Side-chain replacements in a nanobody against an EfeO-type cupredoxin-like domain-containing protein

The target is an EfeO-type cupredoxin-like domain-containing protein: MLTVALGAACGLALPASDAAAPVTHYVVIEQMRFNPPTLTVQRGDRVEWVNKDLFAHTASSTAKVFDSGGIAPNASWSYVAGKPGSYPYLCNFHPTMRGTLNVR

The starting nanobody, numbered sequentially along its chain, is: EVQLVESGGGLVQPGGSLRLSCAASGFTFSKSFMSWVRQAPGKGLEWVATISNDGGRTYYVDSVKGRFTISRDNAKKSLYLQMNSLRAEDTAVYYCARPNGYYDDSYGGDSAYHRGQGTLVTVSS

In silico complex, binder last:
Amino acid sequence: MLTVALGAACGLALPASDAAAPVTHYVVIEQMRFNPPTLTVQRGDRVEWVNKDLFAHTASSTAKVFDSGGIAPNASWSYVAGKPGSYPYLCNFHPTMRGTLNVR
Amino acid sequence: EVQLVESGGGLVQPGGSLRLSCAASGFTFSKSFMSWVRQAPGKGLEWVATISNDGGRTYYVDSVKGRFTISRDNAKKSLYLQMNSLRAEDTAVYYCARPNGYYDDSYGGDSAYHRGQGTLVTVSS
Repeated sequence: MLTVALGAACGLALPASDAAAPVTHYVVIEQMRFNPPTLTVQRGDRVEWVNKDLFAHTASSTAKVFDSGGIAPNASWSYVAGKPGSYPYLCNFHPTMRGTLNVR
Repeated sequence: EVQLVESGGGLVQPGGSLRLSCAASGFTFSKSFMSWVRQAPGKGLEWVATISNDGGRTYYVDSVKGRFTISRDNAKKSLYLQMNSLRAEDTAVYYCARPNGYYDDSYGGDSAYHRGQGTLVTVSS
């Protein structure tokens, strides 16, 4: 019988906590507004639009990089940020509702 | 002046049906999304359903899907809610609502929504 390896001391280094883990950011849709109206994220991060309003809304990039389609009240939509850039967006149903997603 | 007037509420037994109406005036109804919201006794407002300006998109809270149908008639400036298979938990004052801040909509107040005085629906044995 060969020697039992007692070195169960973690051969698994702690994962690199900040370099590999994407962050989830939230935009709350309420009172006919995107909150926050401007959001800056890193590429690879997730953005979740959460509709707490009394109407359906969209998060639709004017450059057509992303488009949620209709987000019902009590629903949400997620987008994983891709190419770095500044992306103005609006609600197609209520065009006075505008926001900006900045991806670094 | 923006006005929304709900009607059609009443007392019904569980499993019954009602059709609510909302008469709109004082704004361009055909450009506005419309919602039905309700308030049960002692509760806050709950969203029920939304319809797009042309009627092509509808959305429902999960608790009413398959039982309620939202519709509109833009020529009559009217919004409707057909409520079938009513349950005790549907008891509430029902309001029709429009968003303020729609791009061609002149609104002088700070409220994000306009709603009428409501119509009472009571579902009881």

Every structure and every effect on binding described here comes from computation, and none has been measured.

The first mutant changes nanobody Phe33 to Trp and Ala112 to Lys, and the result is a large predicted loss. In the parent sequence, the best design so far, Phe33 of CDR1 rests against target Phe93, and Ala112 of CDR3 against target Gln31. Both replacements add bulk, and lysine also adds charge. The mutant cannot be placed reliably on the target, so either could be responsible.

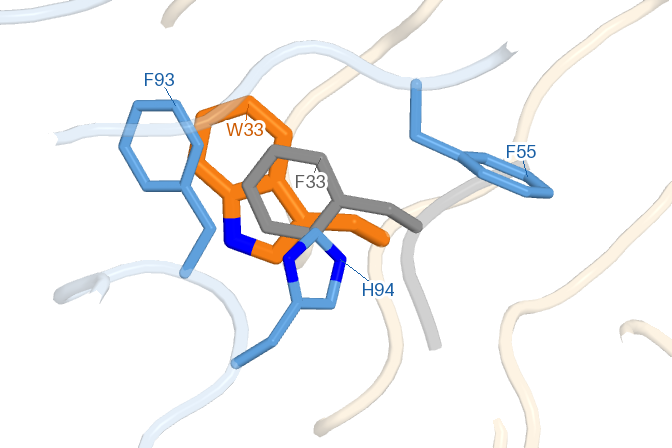
Phe33 to Trp, with the old side chain in gray, the new one in orange, and target Phe55, Phe93 and His94 in blue. Here and below, any dashes link polar atoms that lie close in one sampled model; the description keeps to bonds found in a majority of the models.

Changing Ala97 to Lys and Gly101 to Lys in CDR3 is predicted to be severely damaging. Ala97 only grazes target Phe55, while the backbone of Gly101 hydrogen-bonds to target Thr96. No dependable binding geometry emerges with the lysines. A charge may be costly beside the nonpolar Phe55, or the loop may lose a conformation that glycine allows.

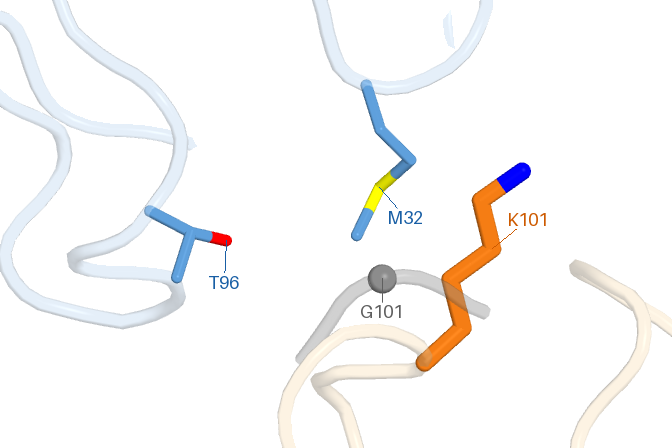
Gly101 to Lys, beside target Met32 and Thr96.

With Arg98 to Leu and Pro99 to Leu, the nanobody comes out far behind in the prediction. Arg98 has only marginal contact with target Phe55, but Pro99 fits against target Met32, Phe55 and His94. Proline both supplies a compact nonpolar surface and restrains the CDR3 backbone. Leucine may fill these roles poorly, although the modelled complex is too uncertain to show this.

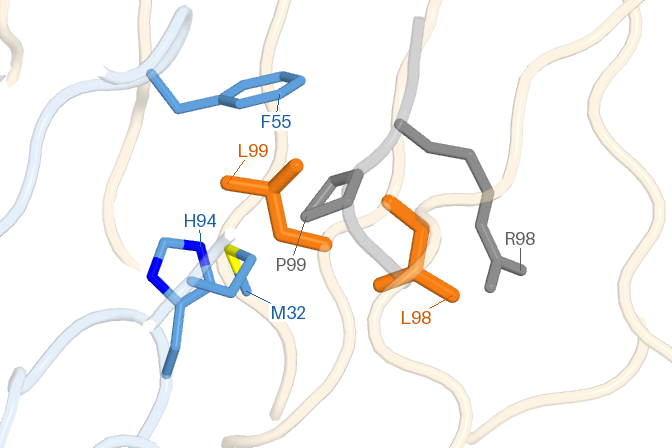
Arg98 to Leu and Pro99 to Leu, with target Met32, Phe55 and His94.

The replacements Arg57 to Tyr and Asn100 to Ser give a predicted loss. Arg57 in CDR2 lies against target Phe93, and Asn100 in CDR3 brushes target Met32. Neither new residue keeps a consistent contact. The long, flexible arginine may reach the aromatic ring in a way that the stiffer tyrosine cannot.

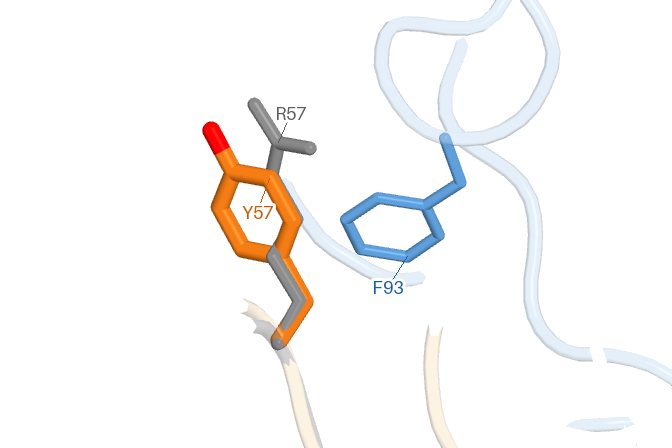
Arg57 to Tyr near target Phe93, with the parent superimposed on the mutant's pose.

Phe33 to Trp, now paired with Tyr103 to Ser, is predicted to be damaging. Trp33 meets target Phe93 as phenylalanine does, and CDR3 position 103 has no lasting contact before or after, so the contacts do not explain the loss. Because tryptophan is compatible with a defined complex here, Lys112 becomes the likelier cause of the first mutant's larger loss.

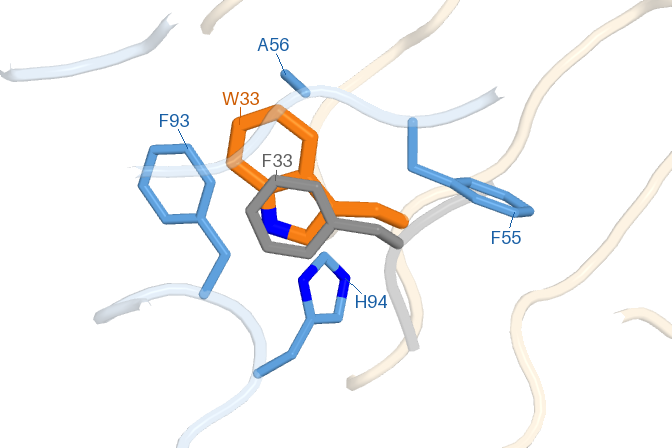
Phe33 to Trp, among target Phe55, Ala56, Phe93 and His94.

A large predicted loss follows from Ser35 to Phe together with Arg98 to Tyr. Ser35 in CDR1 hydrogen-bonds to the backbone of target Leu54 and sits against target Phe55, which Arg98 scarcely reaches. The mutant has no trustworthy placement. Phenylalanine lacks the serine hydroxyl and probably needs more room than is available so close to the target's main chain.

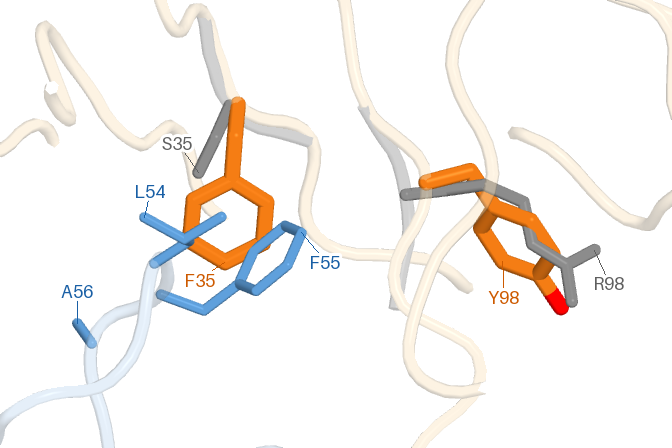
Ser35 to Phe and Arg98 to Tyr, overlaid on the parent's pose, with target Leu54, Phe55 and Ala56.

The mutant carrying Ser32 to Tyr and Ala112 to Leu falls far behind in the prediction. Nanobody Ser32, in CDR1, makes no regular contact, whereas Ala112 touches target Gln31. How the mutant would sit is unresolved. Leucine is uncharged, so if position 112 is at fault both here and with lysine, size is a better explanation than charge.

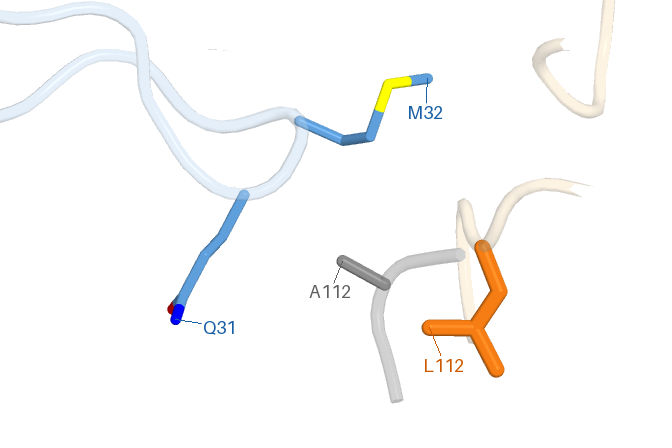
Ala112 to Leu, beside target Gln31 and Met32.

Changing Pro99 to Ala and Gly101 to Gln brings a predicted loss. Ala99 retains target Met32 and Phe55 but gives up His94. Gln101 picks up that histidine and preserves the backbone hydrogen bond to target Thr96, and nanobody Asp105 gains a salt bridge to target Arg33. Added contacts thus need not improve a design, perhaps because proline and glycine also help to shape the loop.

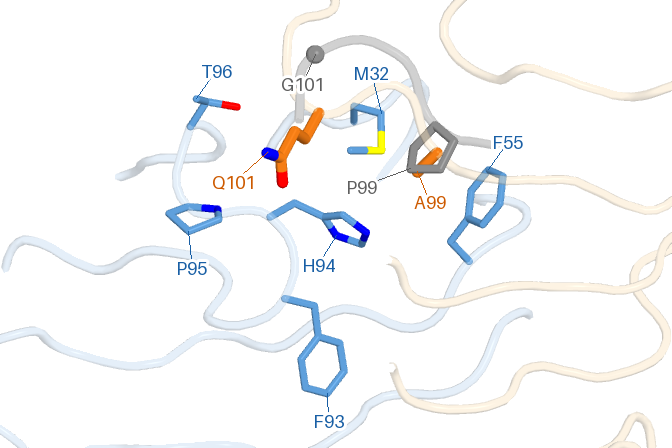
Pro99 to Ala and Gly101 to Gln, with target Met32, Phe55, His94 and Thr96.

Arg57 to Leu combined with Ala112 to Pro comes out behind in the prediction. Leu57 still contacts target Phe93, Pro112 still contacts target Gln31, and nanobody Tyr102 now reaches target Met32. Nothing in these contacts accounts for the loss. The compact proline does, however, leave a defined complex, consistent with limited space at position 112.

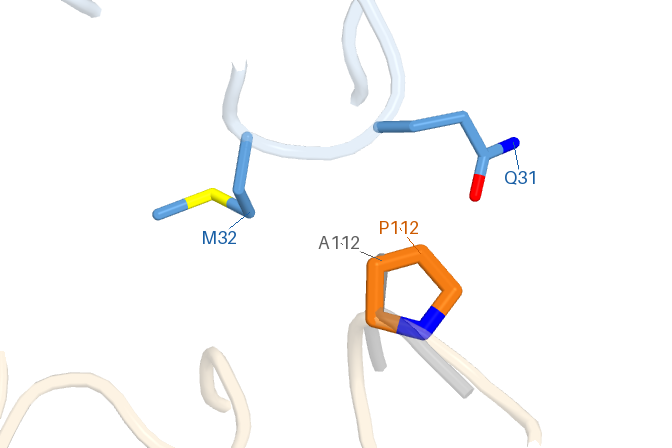
Ala112 to Pro, beside target Gln31 and Met32.

The replacements Phe33 to Leu and Ala97 to Phe give a predicted gain. Leu33 maintains the contact with target Phe93. At the base of CDR3, where alanine hardly reaches target Phe55, Phe97 lies against both Leu54 and Phe55. The ring plausibly fills spare room beside these hydrophobic side chains and shields them from water, although the two replacements are not tested separately. Both are carried forward in the new parent sequence.

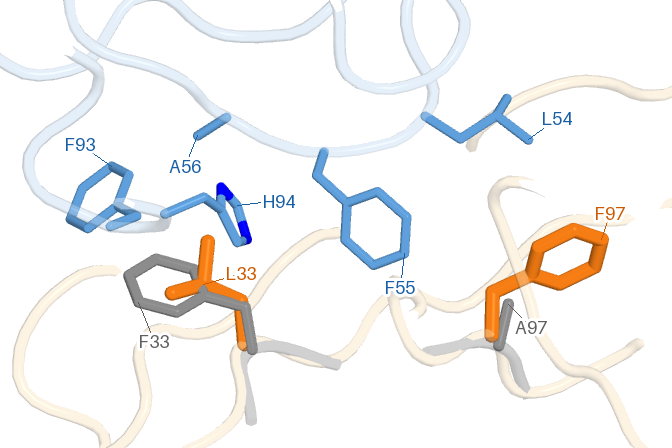
Phe33 to Leu and Ala97 to Phe, with target Leu54, Phe55 and Phe93.

On this parent, Leu33 to Phe with Ala112 to Phe is predicted to be strongly damaging. Leu33 contacts target Phe93 and Ala112 contacts target Gln31, but the mutant yields no credible complex in which to follow them. Since Phe33 is accommodated in the starting design, suspicion falls mainly on the large ring at position 112.

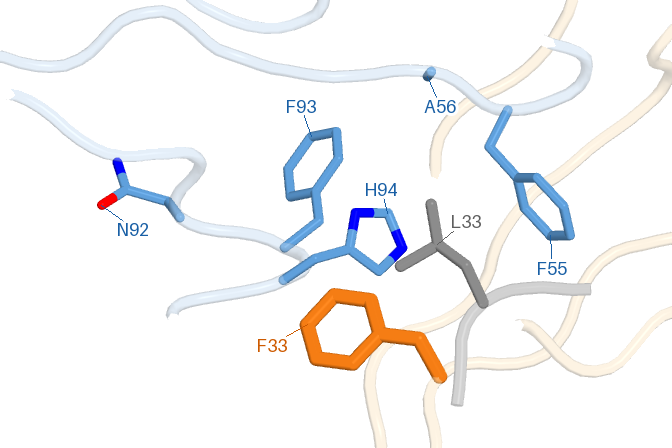
Leu33 to Phe, among target Phe55, Asn92, Phe93 and His94.

Pro99 to Ser and Ala112 to Ile together produce a large predicted loss. The parent's proline lies among target Met32, Phe55 and His94, and its alanine next to target Gln31. The mutant's position on the target is uncertain. A polar, less constrained serine may suit that largely nonpolar patch poorly, and the branched isoleucine may crowd its surroundings.

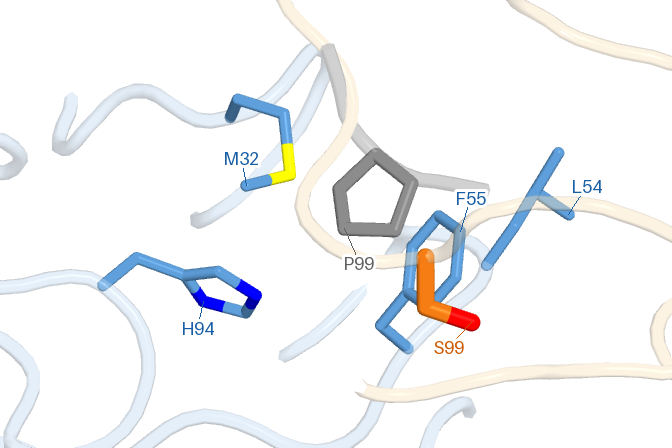
Pro99 to Ser, overlaid on the parent's pose, with target Met32, Leu54, Phe55 and His94.

With Phe97 to Ser and Ala112 to Val, the design comes out far behind in the prediction. Serine removes the ring that covers target Leu54 and Phe55, while valine adds a branch beside target Gln31. No reliable arrangement of the two proteins is found. Lost hydrophobic packing and crowding are both reasonable explanations, and this pair cannot distinguish them.

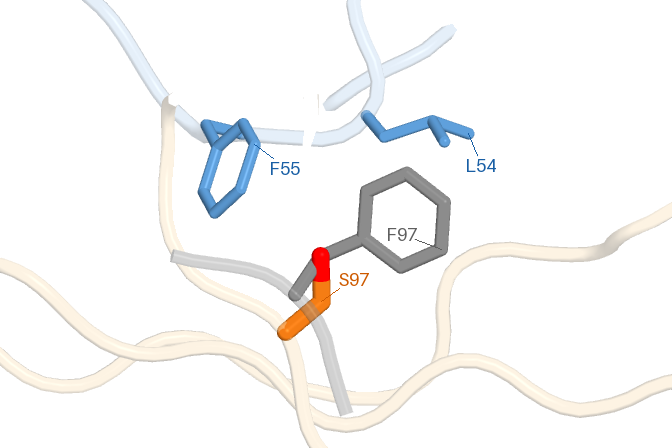
Phe97 to Ser, beside target Leu54 and Phe55.

Changing Ser35 to Ile and Tyr113 to Trp is predicted to be highly damaging. Tyr113 in CDR3 contacts target Gln31, Met32, Asp53, Leu54 and Phe55, and hydrogen-bonds to Asp53 and to both the backbone and side chain of Gln31. Tryptophan is aromatic too, but it is larger and has no hydroxyl. Isoleucine likewise lacks the hydroxyl with which Ser35 can bond to the backbone of target Leu54. Either change could explain why the mutant finds no well-defined binding mode.

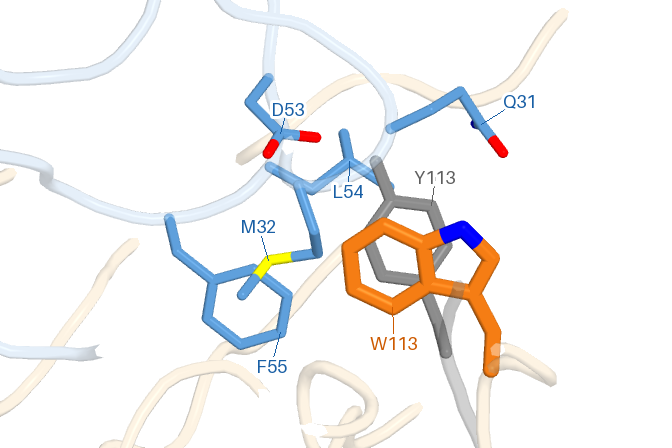
Tyr113 to Trp, overlaid on the parent's pose, with target Gln31, Met32, Asp53, Leu54 and Phe55.

A large predicted loss accompanies Tyr102 to Phe paired with Tyr113 to Thr. In this parent Tyr102 only skims target Thr96, whereas Tyr113 bridges the target loops bearing Gln31 and Asp53. The mutant cannot be positioned with confidence. Threonine keeps a hydroxyl but has neither the reach nor the broad face of tyrosine, which makes it the more probable cause.

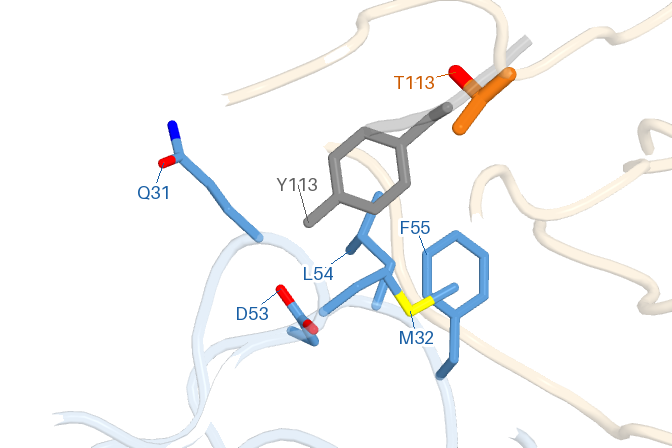
Tyr113 to Thr, with target Gln31, Met32, Asp53, Leu54 and Phe55.

The mutant with Tyr59 to Met and Pro99 to Glu ends far behind in the prediction. In CDR2, Met59 keeps the tyrosine's contacts with target Ala56 and Gly70 but exchanges Ala72 for Phe93. Glu99 stays against target Phe55 and hydrogen-bonds to His94, but leaves Met32. Nanobody Trp47 gains target Phe55 and Ala56, and nanobody Ser52 gains target Phe93. Meanwhile, target Leu54 loses its hydrogen bond with nanobody Ser35 and its packing with framework residues Val37 and Trp47. The loosened hold on Leu54 may outweigh all the additions.

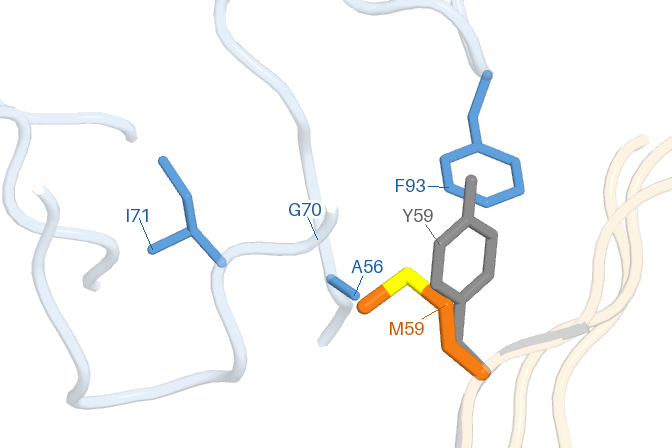
Tyr59 to Met near target Ala56, Gly70, Ile71 and Phe93, with the parent superimposed on the mutant's pose.

Changing Leu33 to Phe and Tyr102 to Phe is predicted to be advantageous. Where leucine contacts only target Phe93, Phe33 also meets Phe55 and His94. Phe102 settles against target His94 and Thr96, in place of the tyrosine's glancing contact with Thr96, perhaps because the ring sits closer without its hydroxyl. Nanobody Thr50 also gains a hydrogen bond to the backbone of target Leu54, although Tyr59, Phe97 and Pro99 lose their respective contacts with target Gly70, Phe55 and His94. Both replacements enter the parent sequence, and the gain belongs to the pair. It also reinforces the case against Phe112, the earlier partner of Leu33 to Phe.

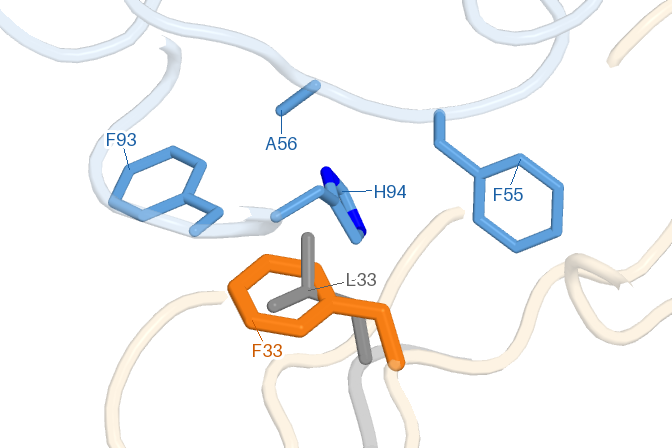
Leu33 to Phe, among target Phe55, Ala56, Phe93 and His94.

Phe102 to Trp with Ala112 to Lys gives a large predicted loss. The parent's contacts, from Phe102 to target His94 and Thr96 and from Ala112 to target Gln31, cannot be traced in the poorly defined mutant complex. Tryptophan may be too large, but Lys112 has already appeared in one heavy loss, so little can be concluded about position 102.

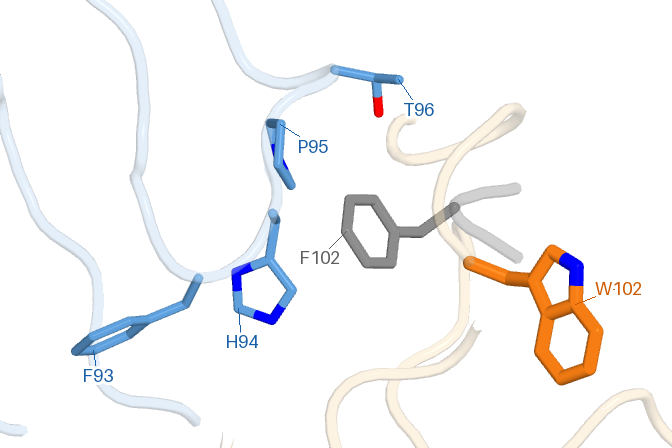
Phe102 to Trp, beside target Phe93, His94, Pro95 and Thr96.

The CDR2 replacements Thr50 to Asn and Arg57 to Lys are predicted to be severely damaging. Thr50 hydrogen-bonds to the backbone of target Leu54 and touches Phe55, whereas Asn50 bonds to the backbone of target Ala56 and touches Phe93. Lys57 gives up the arginine's contact with target Phe93 and only just reaches Asn92. The whole nanobody shifts, bringing its Phe33, Val37 and Leu45 against target Pro95, Phe55 and Leu54, respectively. Nanobody Ser35 and Tyr113 lose their hydrogen bonds to the target backbone, and Tyr59 leaves target Ala72. Even chemically conservative replacements can apparently move an interface out of register.

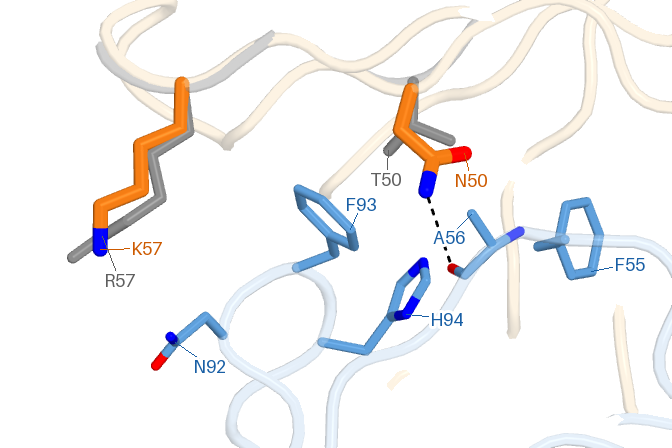
Thr50 to Asn and Arg57 to Lys near target Phe55, Ala56, Asn92 and Phe93, with the parent superimposed on the mutant's pose.

The best design overall differs from the start by Ala97 to Phe and Tyr102 to Phe, position 33 having returned to phenylalanine. It comes out far ahead of the starting nanobody in the prediction, and its interface is modelled with confidence.

Its sequence is: EVQLVESGGGLVQPGGSLRLSCAASGFTFSKSFMSWVRQAPGKGLEWVATISNDGGRTYYVDSVKGRFTISRDNAKKSLYLQMNSLRAEDTAVYYCFRPNGFYDDSYGGDSAYHRGQGTLVTVSS

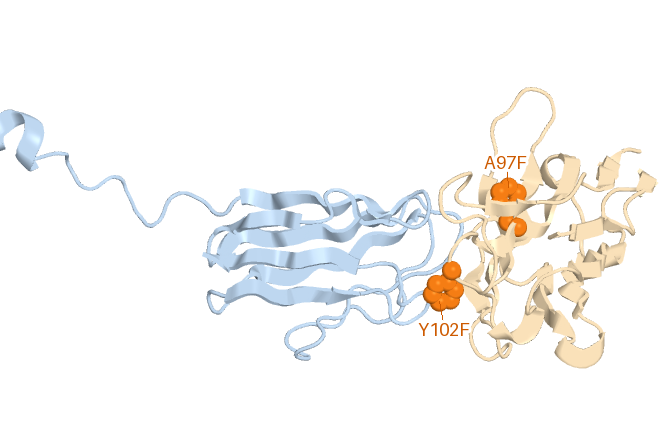
The final complex, with the target in pale blue, the nanobody in pale orange and the side chains that differ from the start as orange spheres.

Against this target, the predictions favor a binder that surrounds the hydrophobic loop residues Leu54 and Phe55 while hydrogen-bonding to the neighboring main chain. Nanobody Val37, Trp47 and Phe97 provide nonpolar surface for target Leu54, and the small hydroxyl-bearing Ser35 and Thr50 bond to its backbone while touching Phe55. Position 113 is best served by tyrosine, which combines broad packing with hydrogen bonds to target Gln31 and Asp53, and position 99 by proline against target Met32 and Phe55. Along the target loop from Phe93 to Thr96, the favored nanobody residues are phenylalanines at 33 and 102 and arginine at 57, while Tyr59 covers target Ala56 and Ala72.

The predictions disfavor designs with anything larger than alanine at 112, bulk at 35, a charged or small polar residue at 97, tryptophan at 33, or replacements of Thr50, Arg57, Pro99, Gly101 or Tyr113. Because every mutant changes two residues, these preferences are inferences, best supported where they recur with different partners. Added hydrophobic surface appears to help where room remains for it, and new contacts appear to be a poor exchange for the existing hold on target Leu54.